The starting design was a 76-residue helical minibinder modelled against bacterial 6-carboxy-5,6,7,8-tetrahydropterin synthase, with its second and third helices lying on the enzyme. Structures and changes in binding alike came from computational prediction, and nothing was measured in the lab.

Target sequence: MYRLKTSATFDSAHFLAGYDGKCANIHGHCWRIEAEFSGEELEPVGQERGMLMDFSVIKKAVRSLADSFDHTFIFEEGSLRPATISALTDEGFSLTPVPFRPTAENFAKCFFDKFAAQGLPVTKVRVYETQDNCAEYEVD

Starting binder sequence: GDDEPLDEKDRALIARAERLAQRILDSGELTEELRAEMRALREKLLRRDEEKGSKRLIFAFEELMIAAIVAVMAAN

Folding the sequences together gives this model.
Amino acid sequence: MYRLKTSATFDSAHFLAGYDGKCANIHGHCWRIEAEFSGEELEPVGQERGMLMDFSVIKKAVRSLADSFDHTFIFEEGSLRPATISALTDEGFSLTPVPFRPTAENFAKCFFDKFAAQGLPVTKVRVYETQDNCAEYEVD
Amino acid sequence: GDDEPLDEKDRALIARAERLAQRILDSGELTEELRAEMRALREKLLRRDEEKGSKRLIFAFEELMIAAIVAVMAAN
Repeated sequence: MYRLKTSATFDSAHFLAGYDGKCANIHGHCWRIEAEFSGEELEPVGQERGMLMDFSVIKKAVRSLADSFDHTFIFEEGSLRPATISALTDEGFSLTPVPFRPTAENFAKCFFDKFAAQGLPVTKVRVYETQDNCAEYEVD
Repeated sequence: GDDEPLDEKDRALIARAERLAQRILDSGELTEELRAEMRALREKLLRRDEEKGSKRLIFAFEELMIAAIVAVMAAN
């Protein structure tokens, strides 16, 4: 089994609606996505011979996903009133609604699913919300 | 990069953003005066960040303003 790994970062704020603690308050992180792609066989011929796949492909995919969240405010759908959403967008802030509580665990699963939907051989995604705290989603 | 200590000018700009966020909270509404001040500060922070090749000031600003706006809207 060959494994390739790459990462990218994005800066986003979020909050955990209804949580009893500091995370219910809006706060920001420099998030890091670390993704692992795996396969049994290397390319036998051509430009990519000896590679599982070109690093440029996975680097672009991971960076593009990170960039789509960068400098947006991530919030769970239904956790803000429409008037609040309008007040933020009217002032030019970028918002990213998500259909789950925006925890590192849910981001790891979400990002995994997005890479899989692109047809990439993703086997693990790890999301760091700080240097010390990360969540991981993988398939057996 | 973003790991460098903030200089005194940058700290002053962040403090200005903090005071603006507090004024929004104290006002209890997002008045046109506060909106204009927010846009003006945003432009200044964007220029400062561009000079330094950084996004640290604008990210701090966004966090502070979004938190203040959300809090005011929740109270109404």

Binder helix 3 formed most of the interface. Near its beginning, Lys55 made a salt bridge with target Asp70, and Phe59 nestled among target Asp11, Ser12, Gly28, His29 and His71. In its middle, Phe61, Glu62, Met65 and Ile66 gathered around target Phe93, while Ile69, Val70 and Met73 lay along the target helix bearing Thr84, Ala87 and Leu88. From binder helix 2, Arg35, Met38, Arg39 and Arg42 converged on target Glu91. All substitutions were in the binder, and each mutant was built on and compared with the template, meaning the best design at that point.

The first mutant, E62S/A74W/N76W, was predicted to be strongly deleterious. Binder Glu62 had rested against target Phe93, while Ala74 and Asn76 had only grazed target Arg81. The mutant could not be placed reliably, so its contacts were unknown. Either the shorter side chain at 62 or the bulky tryptophans near the terminus could have been responsible.

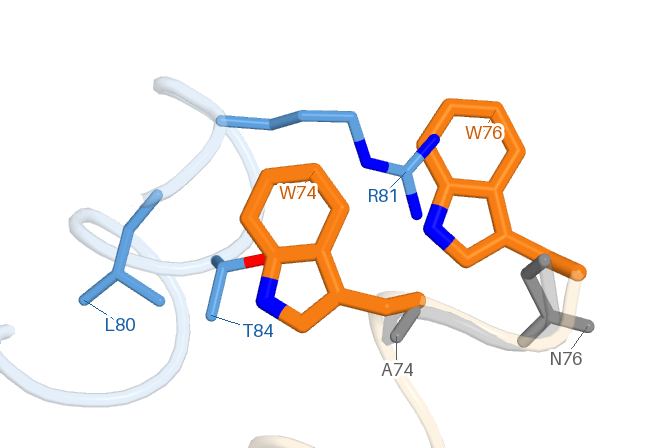
Binder A74W and N76W laid onto the template's pose near target Leu80, Arg81 and Thr84, with old side chains gray, new ones orange and target residues blue. Throughout, dashed lines are the polar contacts of just the one model drawn; only those that persist from model to model count as bonds in the text.

Pairing E62I with M73I gave a large predicted loss. Binder Met73 had lain across target Ala83, Thr84 and Ala87, with its backbone hydrogen-bonded to target Arg81. Isoleucine branches close to the backbone and might follow that surface less easily than flexible methionine. However, no dependable pose emerged, and the change at 62 was an equally possible cause.

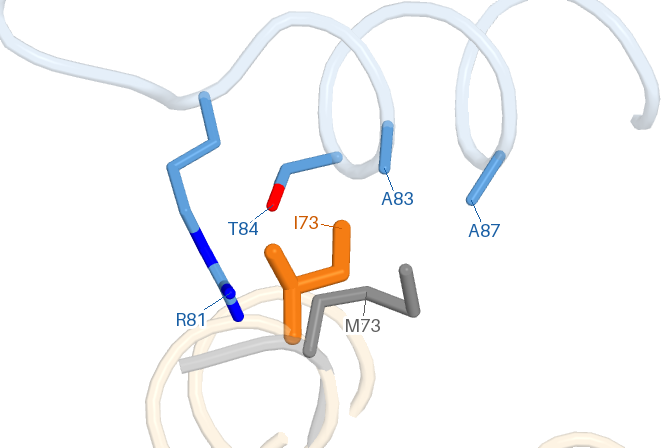
Binder M73I overlaid on the template's pose, with target Arg81, Ala83, Thr84 and Ala87.

I69A, V72L and M73A together were heavily disfavored by the calculation. Binder Ile69 had touched target Leu88, whereas Val72 had no lasting partner. The alanines removed much of the nonpolar surface facing the target helix, which may explain why the binder no longer settled into a clear position.

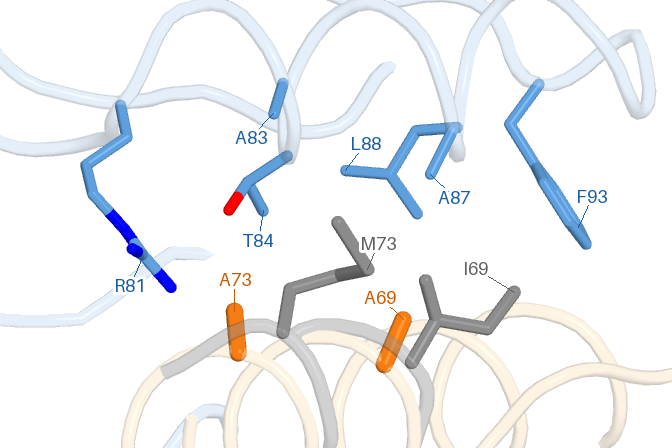
Binder M73A and I69A on the template's pose, beside target Ala83, Thr84, Ala87 and Leu88.

The R35N/R42E/E62R mutant was expected to reduce affinity sharply. Binder Arg35 had formed a salt bridge with target Glu91, and Arg42 had hydrogen-bonded to the backbone of target Glu91 and Gly92. The mutant's placement was uncertain. Removing positive charge and adding an acid beside a target glutamate seemed a poor match, although the charge reversal at 62 could also have contributed.

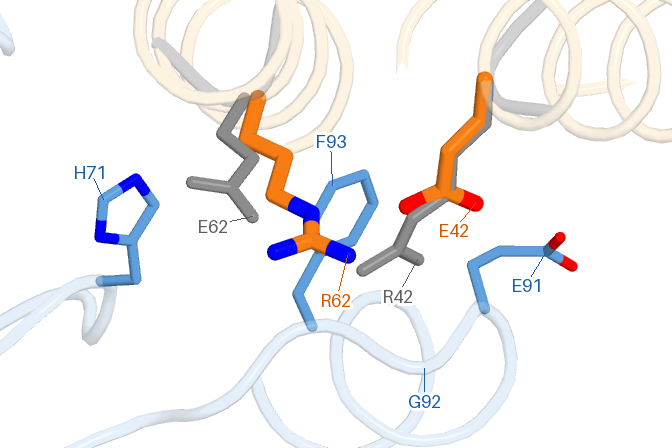
Binder R42E and E62R superposed on the template's pose, with target His71, Glu91, Gly92 and Phe93.

The single substitution K9E was predicted to be beneficial, and this mutant became the template. Position 9 lay in binder helix 1, where neither lysine nor glutamate made a persistent target contact. Elsewhere, binder Glu62 gained contact with target His71, and Arg42 lost its hydrogen bond to target Gly92. These small shifts did not clearly explain the gain, which may have arisen indirectly through the binder's charge or fold.

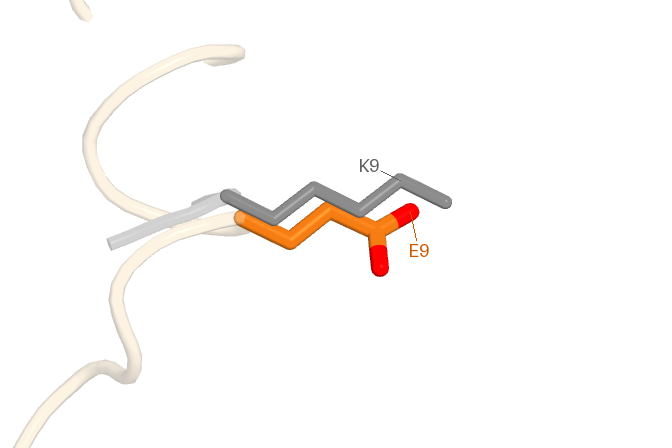
Binder K9E, with no target residue near enough to be drawn.

Combining I69E and M73E was predicted to diminish binding greatly. The original side chains had covered target Ala83, Thr84, Ala87 and Leu88, and the mutant had no well-defined pose. Burying carboxylates on a mostly nonpolar patch costs them their surrounding water with little in return, a plausible reason for the loss.

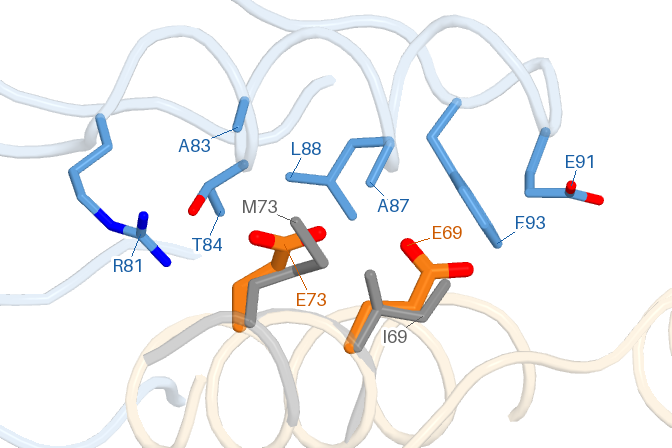
Binder M73E and I69E laid onto the template's pose, near target Arg81, Thr84, Ala87, Leu88 and Glu91.

E62I with E63K was predicted to be severely deleterious. In the template, binder Glu62 lay against target His71 and Phe93, while Glu63 touched target His27 and hydrogen-bonded to the backbone of target Gly28. With both acids replaced, the calculation found no trustworthy arrangement, and this mutant could not separate their roles.

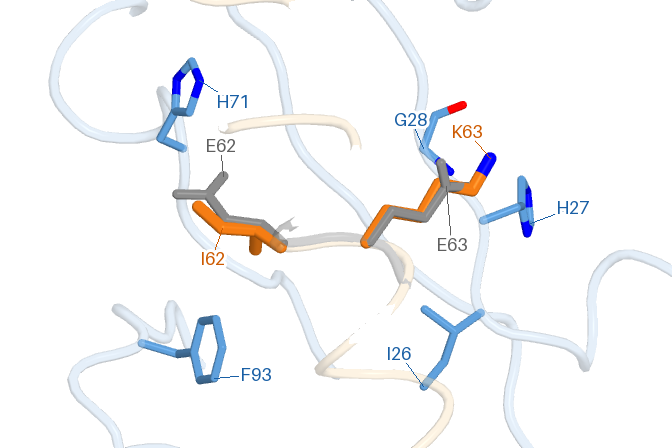
Binder E63K and E62I on the template's pose, with target Ile26, His27, Gly28, His71 and Phe93.

E62I on its own produced a large predicted loss. This substitution was thus enough to unsettle the pose, and the earlier mutants containing it said little about M73I or E63K. Glutamate offered a flexible stem to target Phe93 and a polar tip near target His71. Isoleucine, though more hydrophobic, probably could not serve both neighbors.

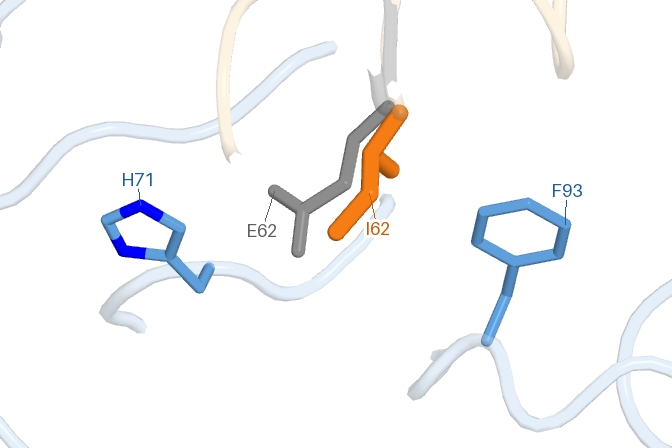
Binder E62I overlaid on the template's pose, beside target His71 and Phe93.

For L30K/R35K/E62F, the calculation predicted a steep loss. Binder Leu30, in a loop, had only brushed target Glu91, and lysine at 35 preserved the charge used in the salt bridge to that residue. No reliable complex was obtained, but suspicion fell mainly on position 62, where an aromatic ring replaced the acid next to target His71 and Phe93.

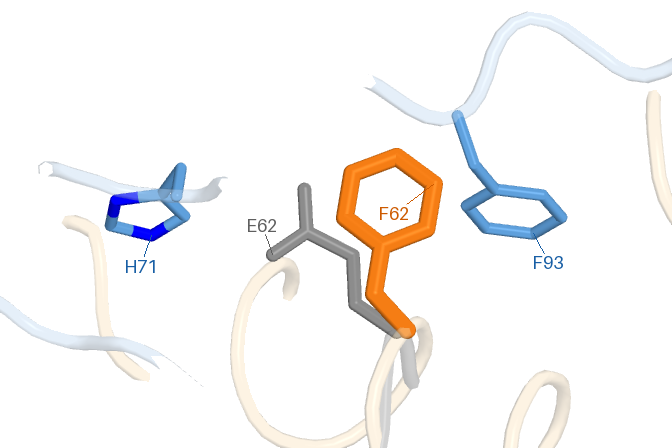
Binder E62F placed on the template's pose, with target His71 and Phe93.

R39Q, F59K and M73F in combination were expected to reduce affinity greatly. Binder Arg39 made only marginal contact with target Glu91 in this template, but Phe59 was closely surrounded and Met73 covered the target helix. A charged, flexible lysine seemed unlikely to replace the ring between target His29 and His71. Without a settled pose or separate mutants, that remained an inference.

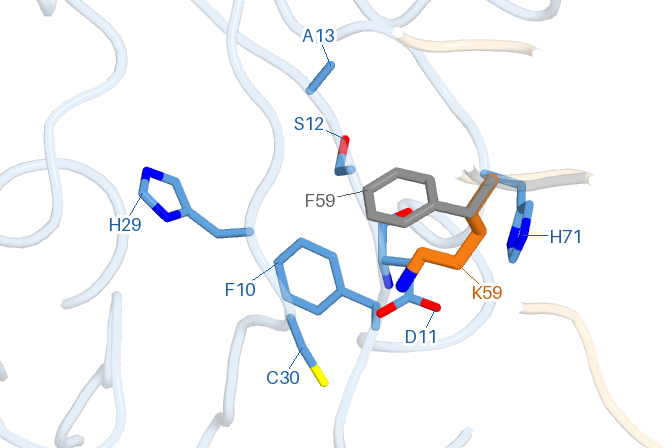
Binder F59K on the template's pose, among target Asp11, Ser12, His29 and His71.

R42I alone was strongly disfavored by the calculation. Binder Arg42 had donated a hydrogen bond to the backbone of target Glu91 and leaned on target Phe93, and the mutant could not be positioned with any certainty. Isoleucine has neither arginine's reach nor a side-chain donor, which suggested that nonpolar contact was insufficient here.

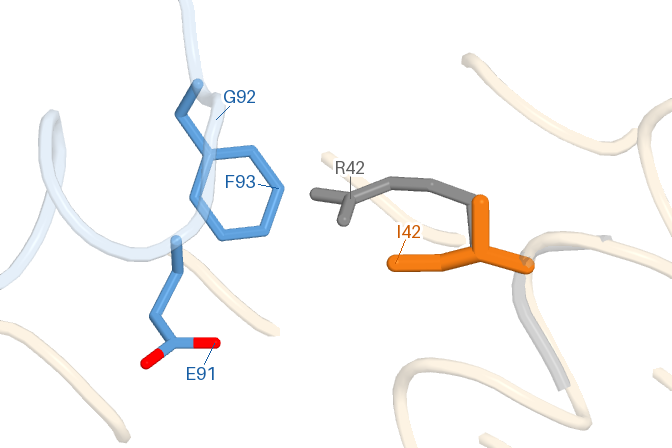
Binder R42I superposed on the template's pose, with target Glu91, Gly92 and Phe93.

The L30F/E62K mutant was predicted to diminish binding markedly. Binder Leu30 had been peripheral, whereas Glu62 had sat against target His71 and Phe93, and the new contacts could not be established. Lysine kept a long, flexible stem but reversed the charge. The result fitted a preference for an acid at 62, although an effect of L30F was not excluded.

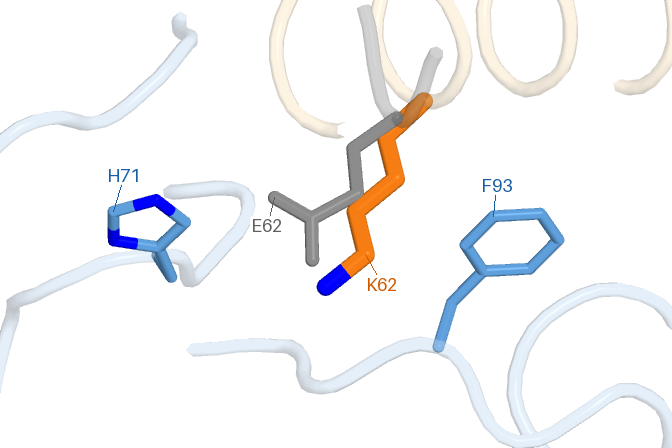
Binder E62K with target His71 and Phe93.

R42H was predicted to be deleterious. The binder adopted a different pose, in which His42 lay against target Gln118 in place of arginine's contacts with target Glu91 and Phe93. Histidine can donate a hydrogen bond, but it was probably too short to reach the same backbone site. The loss was less severe than with isoleucine, and both pointed to the value of a long donor.

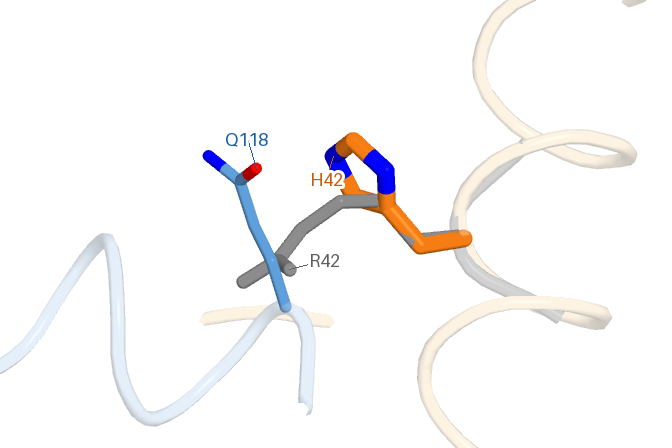
Binder R42H near target Gln118, with the old binder laid onto the new pose.

I58Q together with N76Q was expected to enhance affinity, and both joined K9E in the template. Binder Ile58 had scarcely reached target His71, whereas Gln58 rested against it. At the terminus, Gln76 skimmed target Arg81 much as asparagine had. A longer, polar side chain beside the histidine was the more visible explanation, but neither substitution was tested alone.

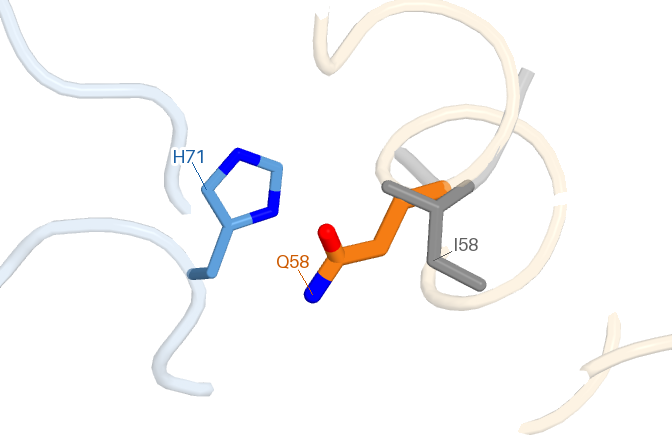
Binder I58Q beside target His71.

The R19Q/E63V/M73Q mutant gave a large predicted loss. Binder Arg19, in helix 1, had no regular target partner. Valine at 63 removed the side chain that had lain by target His27 and Gly28, and glutamine at 73 put a polar group where methionine had covered target Ala83, Thr84 and Ala87. The resulting pose was too uncertain to show which change mattered.

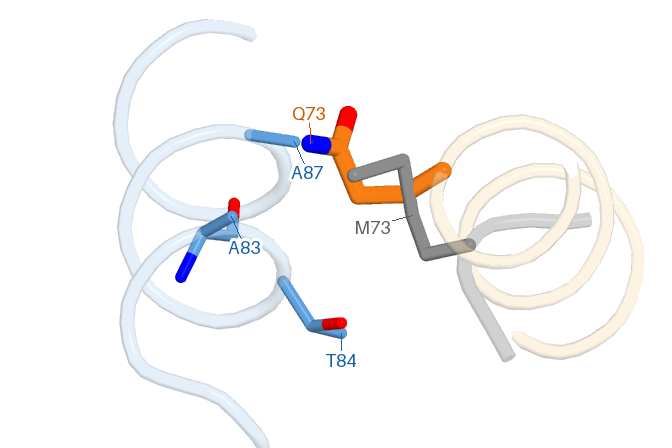
Binder M73Q with target Ala83, Thr84 and Ala87.

The E63V/L64H/M73Q mutant was predicted to boost binding and became the template. Binder Val63 lost the hydrogen bond to target Gly28 and kept only glancing contacts. Gln73 lay against target Thr84 and Ala87, with a backbone hydrogen bond to target Arg81. Binder Met38 also gained contact with target Phe93, and Ile69 with target Ala87. His64, like the leucine before it, had no stable target contact. Since the preceding mutant shared E63V and M73Q, the contrast had to come from adding L64H, retaining Arg19, or both.

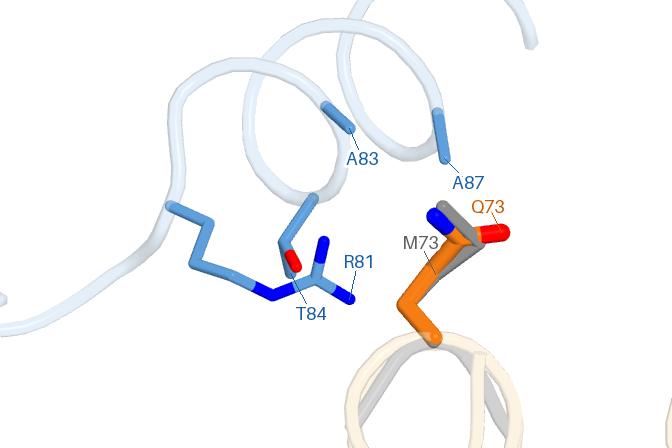
Binder M73Q with target Arg81, Ala83, Thr84 and Ala87.

R35H with F59Y was predicted to be strongly deleterious. Binder His35 still touched target Glu91, but a hydrogen bond replaced the salt bridge. Tyr59 formed hydrogen bonds to the backbone of target Ser12 and His29, while giving up phenylalanine's packing against target Gly28 and His29. The salt bridges from binder Arg39 to target Glu91 and from binder Lys55 to target Asp70 disappeared, as did the contact of binder Met38 with target Phe93. The new hydrogen bonds apparently did not repay these losses, though the blame could not be divided between the substitutions.

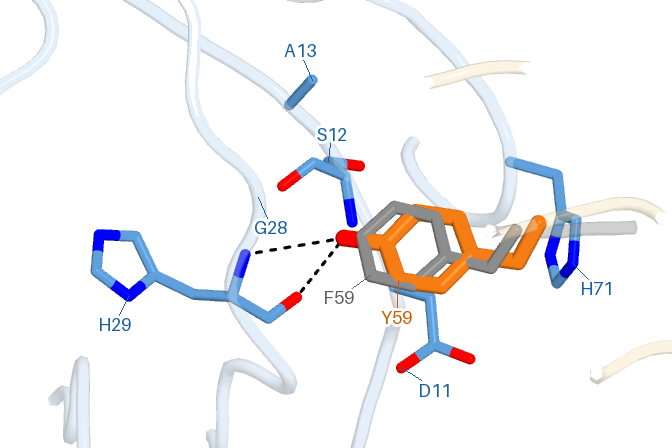
Binder F59Y among target Asp11, Ser12, Ala13, Gly28, His29 and His71.

R19Q by itself was predicted to be neutral and was not carried forward. Neither side chain engaged the target consistently. This mutant differed from the heavily disfavored R19Q/E63V/M73Q mutant only in having histidine at binder position 64, so L64H made the difference in that background. Target contacts did not explain why, and an influence on the binder's own structure was one possibility.

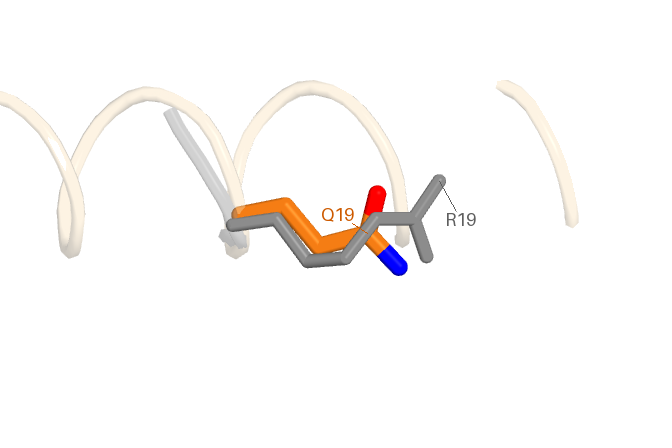
Binder R19Q, with no target residue close enough to show.

M38Y combined with R42V was expected to reduce affinity sharply. Binder Met38 and Arg42 had both touched target Glu91 and Phe93, and the mutant had no credible pose. Valine lacked the reach and donor of arginine, in keeping with the other losses at 42, while tyrosine at 38 may have added crowding.

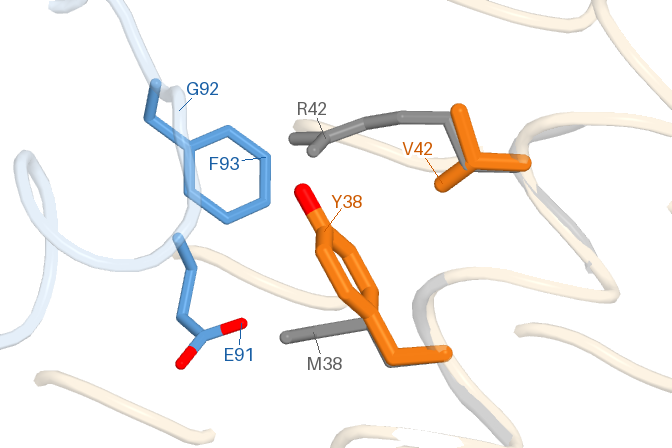
Binder M38Y and R42V laid onto the template's pose, near target Glu91, Gly92 and Phe93.

The best design overall carried K9E, I58Q, E63V, L64H, M73Q and N76Q. It showed a large predicted gain over the starting design, and its interface was modelled with confidence.

Final binder sequence: GDDEPLDEEDRALIARAERLAQRILDSGELTEELRAEMRALREKLLRRDEEKGSKRLQFAFEVHMIAAIVAVQAAQ

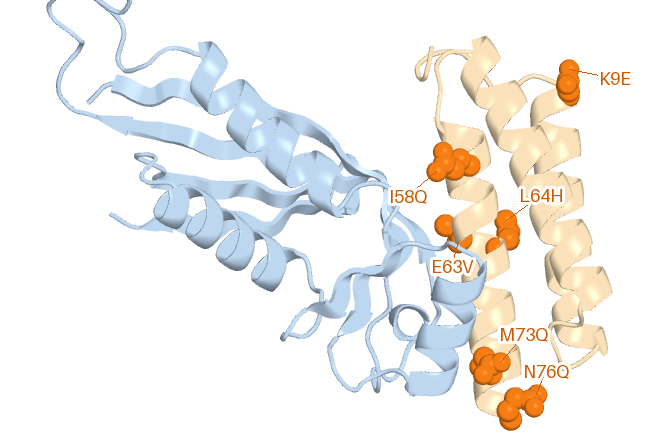
The whole final complex, with the target pale blue, the binder pale orange and side chains that differ from the start as orange spheres.

Taken together, the predictions favored a binder that surrounded target Phe93 and covered nearby target Ile26, Phe73 and Leu88 with nonpolar side chains. Binder Met38, Phe61, Met65, Ile66, Ala67, Ile69 and Val70 supplied that surface, although most were never varied. The clearest requirements were at its polar border: glutamate at binder position 62, which in the final model hydrogen-bonded to target His71, and arginine at 42, reaching the backbone of target Glu91. Both also touched target Phe93, and every mutant that replaced either was disfavored.

With less direct support, the predictions favored positive charges at binder positions 35 and 39 facing target Glu91, lysine at 55 facing target Asp70, glutamine at 58 against target His71, and phenylalanine at 59. Position 73 accommodated methionine or glutamine, but the pairing of Gln73 with Val63 was favored only alongside His64. Like Glu9, that histidine showed that binder residues without a steady target contact could still matter. The changes to avoid, by these calculations, were shortening binder Arg42 or replacing Glu62 and, on the evidence of combined substitutions only, putting alanines or acids at 69 and 73 or trading salt bridges and close aromatic packing for extra hydrogen bonds.